A minibinder against a DUF3617 family protein

Our target was a DUF3617 family protein from Erythrobacteraceae. Its binding site was a largely hydrophobic patch of strand surface, bordered by a helix and by loops rich in acidic residues.

Target sequence: MRPIHALPLIAALALAACNNDDDEALTDEDLAGSTIQDNGAMPQPGEYATTVELIDFVDPDLDQATMARARSEFEIGAAEPSLYCVTEETTREVWLSDMTEATCTLSRFTADGNSLDGAMTCSSDIGLNGPLEMTGTAGGQSADLRMSYTMPEDAGAGTVTMRVLSERIGDCS

Starting minibinder, 72 residues: MLLEFARDFLDRRPPFPGREAYIAFWAFLEFKAELKERIRERGEDEDAEEERREFLDEFLDRMEEELERRRR

The predicted pose of the binder on its target:
Amino acid sequence: MRPIHALPLIAALALAACNNDDDEALTDEDLAGSTIQDNGAMPQPGEYATTVELIDFVDPDLDQATMARARSEFEIGAAEPSLYCVTEETTREVWLSDMTEATCTLSRFTADGNSLDGAMTCSSDIGLNGPLEMTGTAGGQSADLRMSYTMPEDAGAGTVTMRVLSERIGDCS
Amino acid sequence: MLLEFARDFLDRRPPFPGREAYIAFWAFLEFKAELKERIRERGEDEDAEEERREFLDEFLDRMEEELERRRR
Repeated sequence: MRPIHALPLIAALALAACNNDDDEALTDEDLAGSTIQDNGAMPQPGEYATTVELIDFVDPDLDQATMARARSEFEIGAAEPSLYCVTEETTREVWLSDMTEATCTLSRFTADGNSLDGAMTCSSDIGLNGPLEMTGTAGGQSADLRMSYTMPEDAGAGTVTMRVLSERIGDCS
Repeated sequence: MLLEFARDFLDRRPPFPGREAYIAFWAFLEFKAELKERIRERGEDEDAEEERREFLDEFLDRMEEELERRRR
């Protein structure tokens, strides 16, 4: 009985098996951006003005009169634009954070051409705090997004749906 | 006590600059959530819903007063 010298040949086959794993690594590399799949337009550098329109506000903890007052105040305040600057170094997270005046971290983002869809969690000292989902259009000079906020479970139940319109108005100061 | 909490929250609010009615809406939702938690900690009773509504109405009254002041 002799040890088989086939072990060296098996080592060569193991190298071929590693090459097959490289195909899976390329698939994994493609999936490495599974939360971010960005083939979309970025806003051109410049100063942008953002306005917000309330589409819907539902809160089961509030009566209709209280919801109507809150809707009216939102609509009055949201019609006043906010300003932010886009630079060549602006990333998607920075862009969305500046647009919402919060600090936002993407959990999911897909963009292709002028279409985008995503989800993020935002935080702010006195503003928006919590998860947002968004969908809509964004090009080199404007974005028109529908954003939906859902209240955390322990904060109650409710949703706020907004149209967020951001338009380039000139160069940054 | 619920009344003390609500007064402290209302008194700590910064004044609204112009567009901050949008920001105040988010503060209103936070106030509502904190009232709900405080009522839960105290124990829900028959008066809780009316107290909640009264404090929410006071918040909105202050928002409306600030916005009117700024429009002047």

The binder began with its second helix lying across the site and its third against the target's helix. Each round compared a variant with the incumbent, the best design up to that point. Every structure and binding outcome here was computed, and none was measured.

Round 1. Following Y22→R/F28→V, both in the second helix, the binder was predicted to bind about as strongly as before. Y22 had rested on target V52, F74 and A78; arginine touched F74 and G77 and formed a salt bridge with E101. Valine gave up F28's contacts with target L62 and A70. The binder also shifted, bringing its first helix against the target, so gains may have offset losses. The start remained the incumbent.

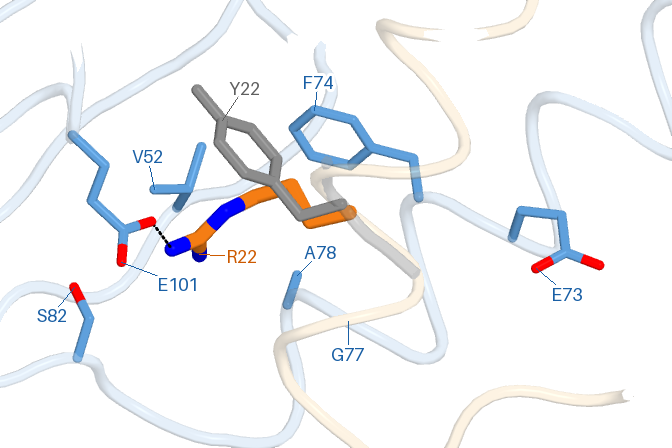
Y22→R near target V52, F74 and E101, with the old side chain gray, the new one orange and target residues blue. Dashes in these pictures mark polar contacts in a single prediction; the text goes by what most predictions agree on, which may be fewer bonds.

Round 2. Next came F25→Y/A33→L, and modelled binding dropped sharply. In the middle of the second helix, F25 had nestled among target F57, A70, F74 and V160, while A33 met A155 farther along. The variant could not be placed reliably. A hydroxyl in that greasy pocket, a bulkier residue against the loop, or both could have been responsible.

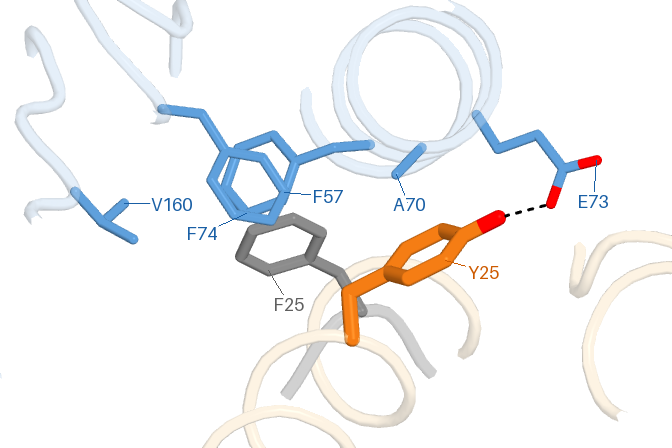
F25→Y among target F57, A70, F74 and V160.

Round 3. Y22→G/K32→Y rendered the binder far less potent in the prediction. K32 had formed salt bridges with target D59 and D61 and a hydrogen bond to the backbone of A155. No trustworthy complex emerged, but tyrosine could not have supplied that charge, and glycine both removed the ring at 22 and probably loosened the helix.

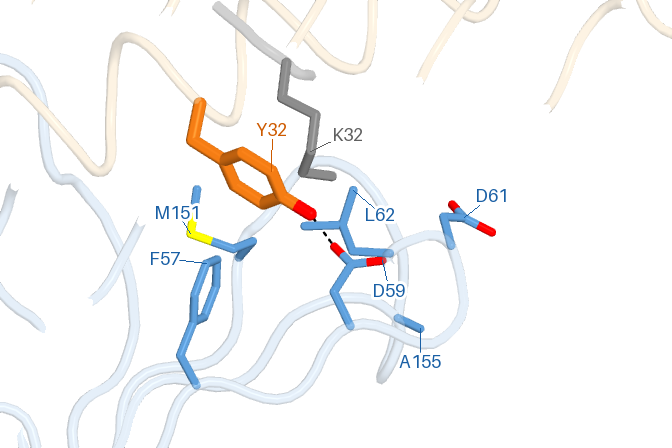
K32→Y beside target D59, D61 and A155.

Round 4. Following Y22→W/F25→W, the binder was expected to bind much more weakly. Both original rings had leaned on target F74 from successive helical turns. Two tryptophans may have overcrowded that space, though the variant's position was too uncertain to tell.

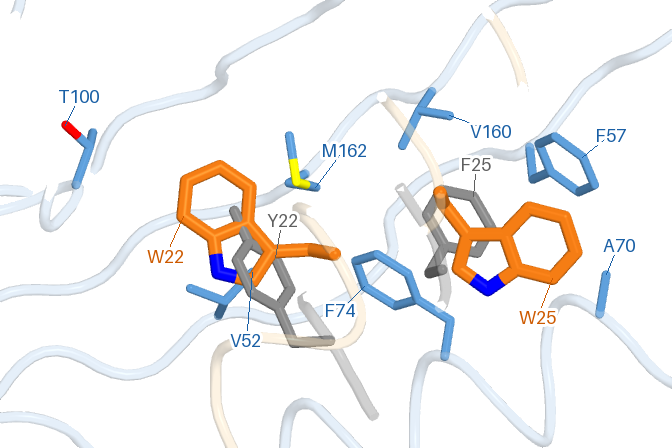
Y22→W/F25→W with target V52, F57, F74 and V160.

Round 5. With D8→E/K36→R, computed binding held about steady. Position 8, in the first helix, made no lasting target contact either way. At 36, arginine kept lysine's salt bridge to target D61, touched A155 in place of G156 and hydrogen-bonded to the backbone of D154. Either positive residue seemed to suit this acidic edge, and the variant was not carried forward.

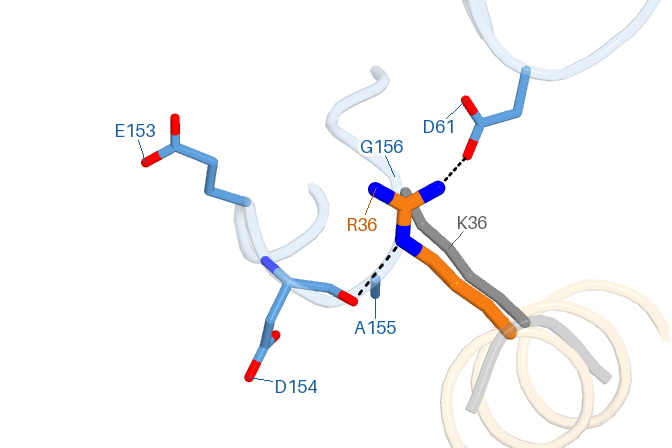
K36→R near target D61, D154, A155 and G156.

Round 6. R19→H/F25→I left the binder less potent, according to the model. R19, early in the second helix, had touched target S82 and paired with E101. With no dependable structure, the reasons were conjecture: histidine offered less reach and little charge, and isoleucine may have filled the pocket at 25 less well than a flat ring.

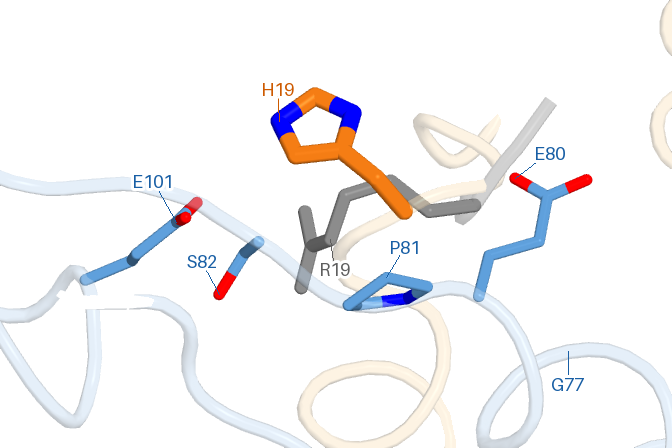
R19→H near target E80, S82 and E101.

Round 7. After W26→L/L29→Y, the binder was predicted to bind far more weakly. W26 had spread across target G127, L128, Y149, V160 and M162, with L29 a turn away on F57 and M151. The variant found no convincing placement. Leucine plausibly left the broad patch underfilled, while tyrosine may have been too large or polar at 29.

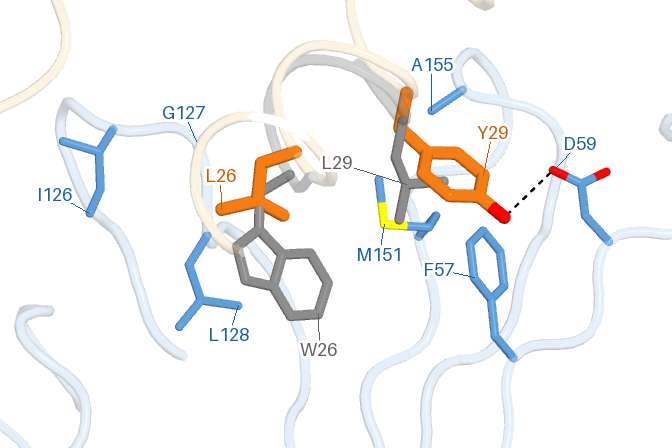
W26→L/L29→Y with target F57, G127, L128 and M151.

Round 8. K36→R/M63→F was tried, and modelled binding rose greatly. R36 kept the salt bridge to target D61 and lay against both A155 and G156. In the third helix, M63 had touched target E73, whereas phenylalanine met the more hydrophobic I126. The binder shifted: its third helix left target R69, and its L2 and L3 settled on the target loop from D61 to D63. Round 5 hinted that arginine alone was not enough, but neither mutation was tested singly. Both passed into the new incumbent.

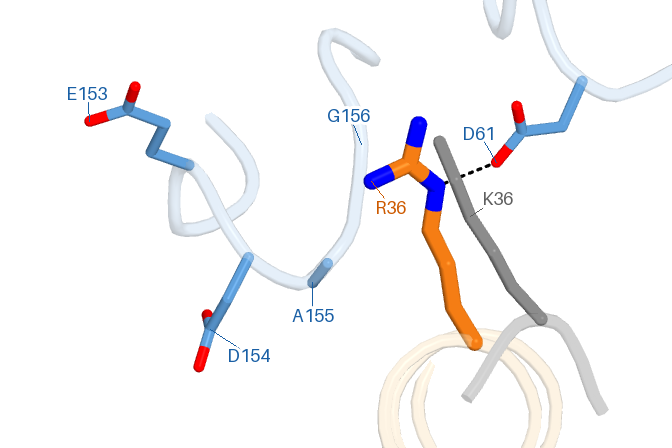
K36→R beside target D61, A155 and G156.

Round 9. Y22→V made the binder neither clearly more nor less potent in the prediction. Tyrosine had covered target V52, F74, G77 and A78, while valine reached only F74. As in round 1, the ring appeared dispensable, a reminder that a well-connected residue need not be essential. The incumbent kept its tyrosine.

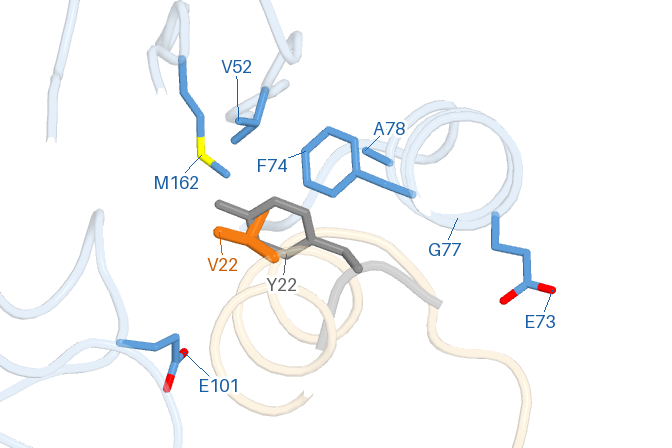
Y22→V near target V52, F74, G77 and A78.

Round 10. Following R13→K/F25→Y, the binder was computed to bind much more weakly. R13, in the loop after the first helix, had formed a salt bridge with target E73, and lysine preserved its charge. The bound arrangement was unresolved, but the echo of round 2 cast suspicion on burying tyrosine's hydroxyl in the pocket at 25.

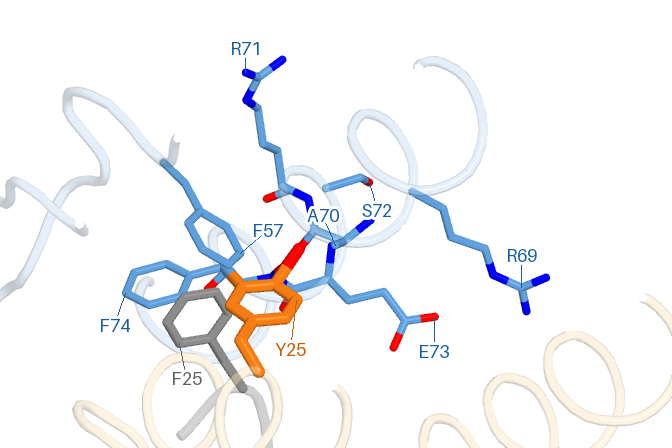
F25→Y with target F57, A70, E73 and F74.

Round 11. With R19→V/L29→F, predicted binding fell steeply. By now R19 had been hydrogen-bonding to the backbone of target E80 as well as pairing with E101, and a valine side chain could do neither. Phenylalanine may also have crowded target F57 and M151, where leucine had fitted. There was no reliable complex to separate these explanations.

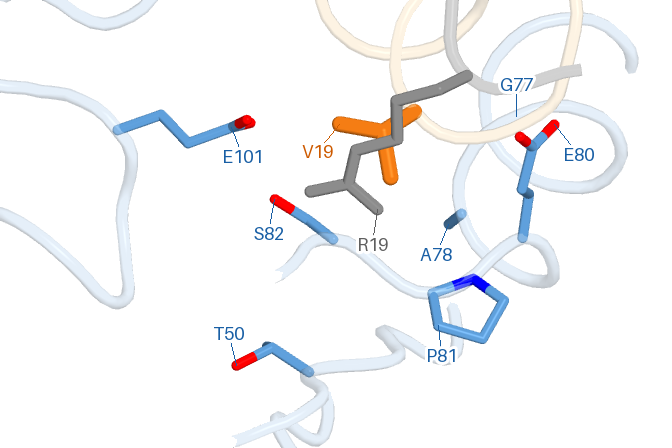
R19→V, with the variant laid onto the earlier design's pose, near target E80, S82 and E101.

Round 12. P17→K rendered the binder more potent in the model, and this variant became the incumbent. Neither residue, in the loop before the second helix, made a persistent target contact. Nearby, binder R19 gained a hydrogen bond to the backbone of target T50, and binder Y22 traded target G77 for E101. The contacts did not clearly explain the gain; a freer loop or added positive charge near an acidic target may have helped.

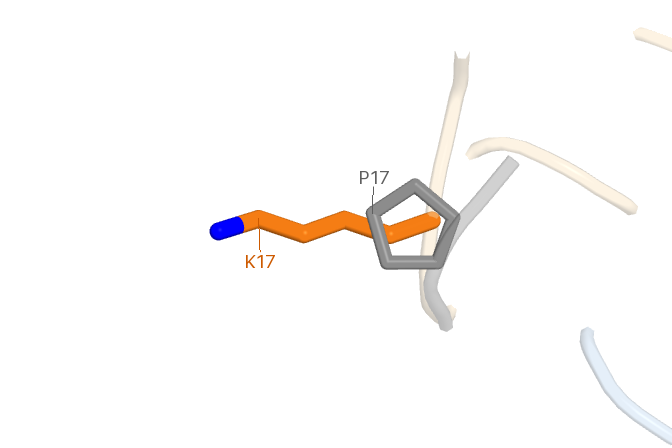
P17→K, with no target residue close enough to be drawn.

Round 13. Following L3→M/F25→D, the binder was expected to bind far more weakly. L3, in the first helix, had rested on target L62 and D63. The variant's placement was uncertain, but methionine was the milder change; aspartate at 25 probably cost more, offering a short, charged side chain to a hydrophobic pocket.

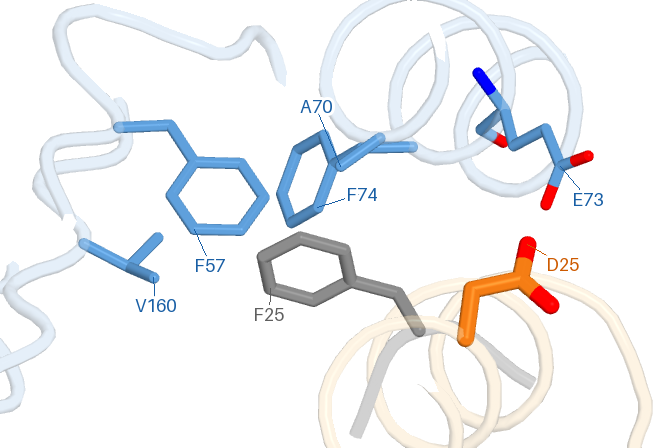
F25→D among target F57, A70, F74 and V160.

Round 14. L29→M/R62→E was tried, and computed binding dropped heavily. Methionine retained leucine's contacts with target F57 and M151. In the third helix, R62 had touched target I126 and held D125 through a salt bridge and a hydrogen bond to its backbone. Glutamate lost all of these and may have been repelled by D125, making the charge reversal the likelier cause, though it was not isolated.

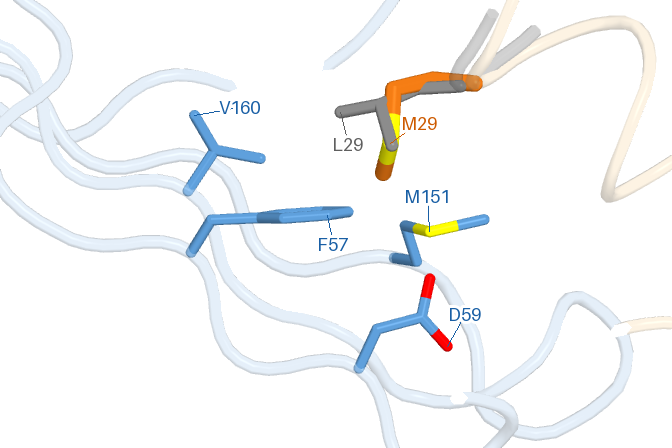
L29→M beside target F57 and M151.

Round 15. F25→P/A27→L made the binder much less potent, as modelled. A27 had only grazed target I126 and G127. No credible bound structure was obtained, but proline removed the ring at 25 and probably distorted the main binding helix; leucine's share remained unknown.

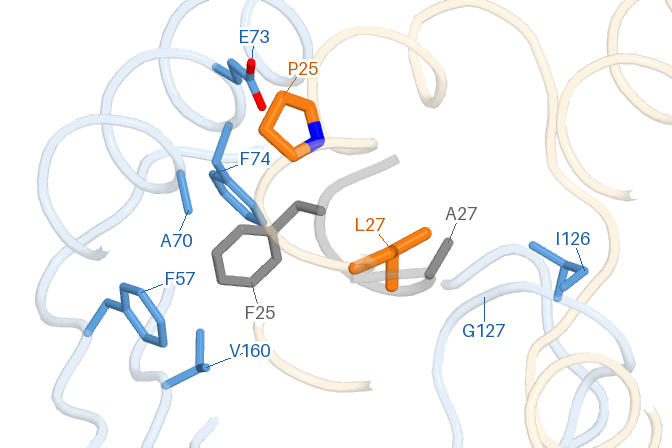
F25→P/A27→L, with the variant laid onto the earlier design's pose, near target F57, F74, I126 and G127.

The best design overall was the incumbent from round 12, carrying P17→K/K36→R/M63→F. It was predicted to bind far better than the start, with a confidently modelled interface.

Final sequence: MLLEFARDFLDRRPPFKGREAYIAFWAFLEFKAELRERIRERGEDEDAEEERREFLDEFLDRFEEELERRRR

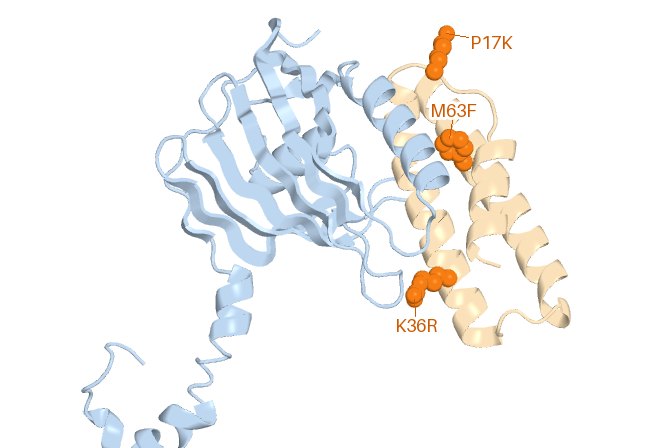
The whole final complex, target pale blue and binder pale orange, with the side chains of P17→K/K36→R/M63→F as orange spheres.

So what did this target want? The predictions favored a helix with a closely fitted hydrophobic face: binder F25 in the pocket of target F57, A70, F74 and V160, binder W26 across the patch around target Y149, and binder L29 against target M151. Position 22 was more forgiving, accepting valine or arginine.

Around that core, they favored long, positive side chains facing the target's acids: R19 toward E101, K32 toward D59 and D61, arginine or lysine at 36 toward D61, and R62 toward D125. They also preferred F63 together with R36, and lysine over proline at loop position 17.

Every setback involved paired mutations, so blame at single positions remained an inference. Still, the predictions argued against replacing F25, even with tyrosine, shrinking W26, putting an aromatic ring at 29, introducing glycine or proline into the binding helix, and removing or reversing the positive charges that met the acidic rim.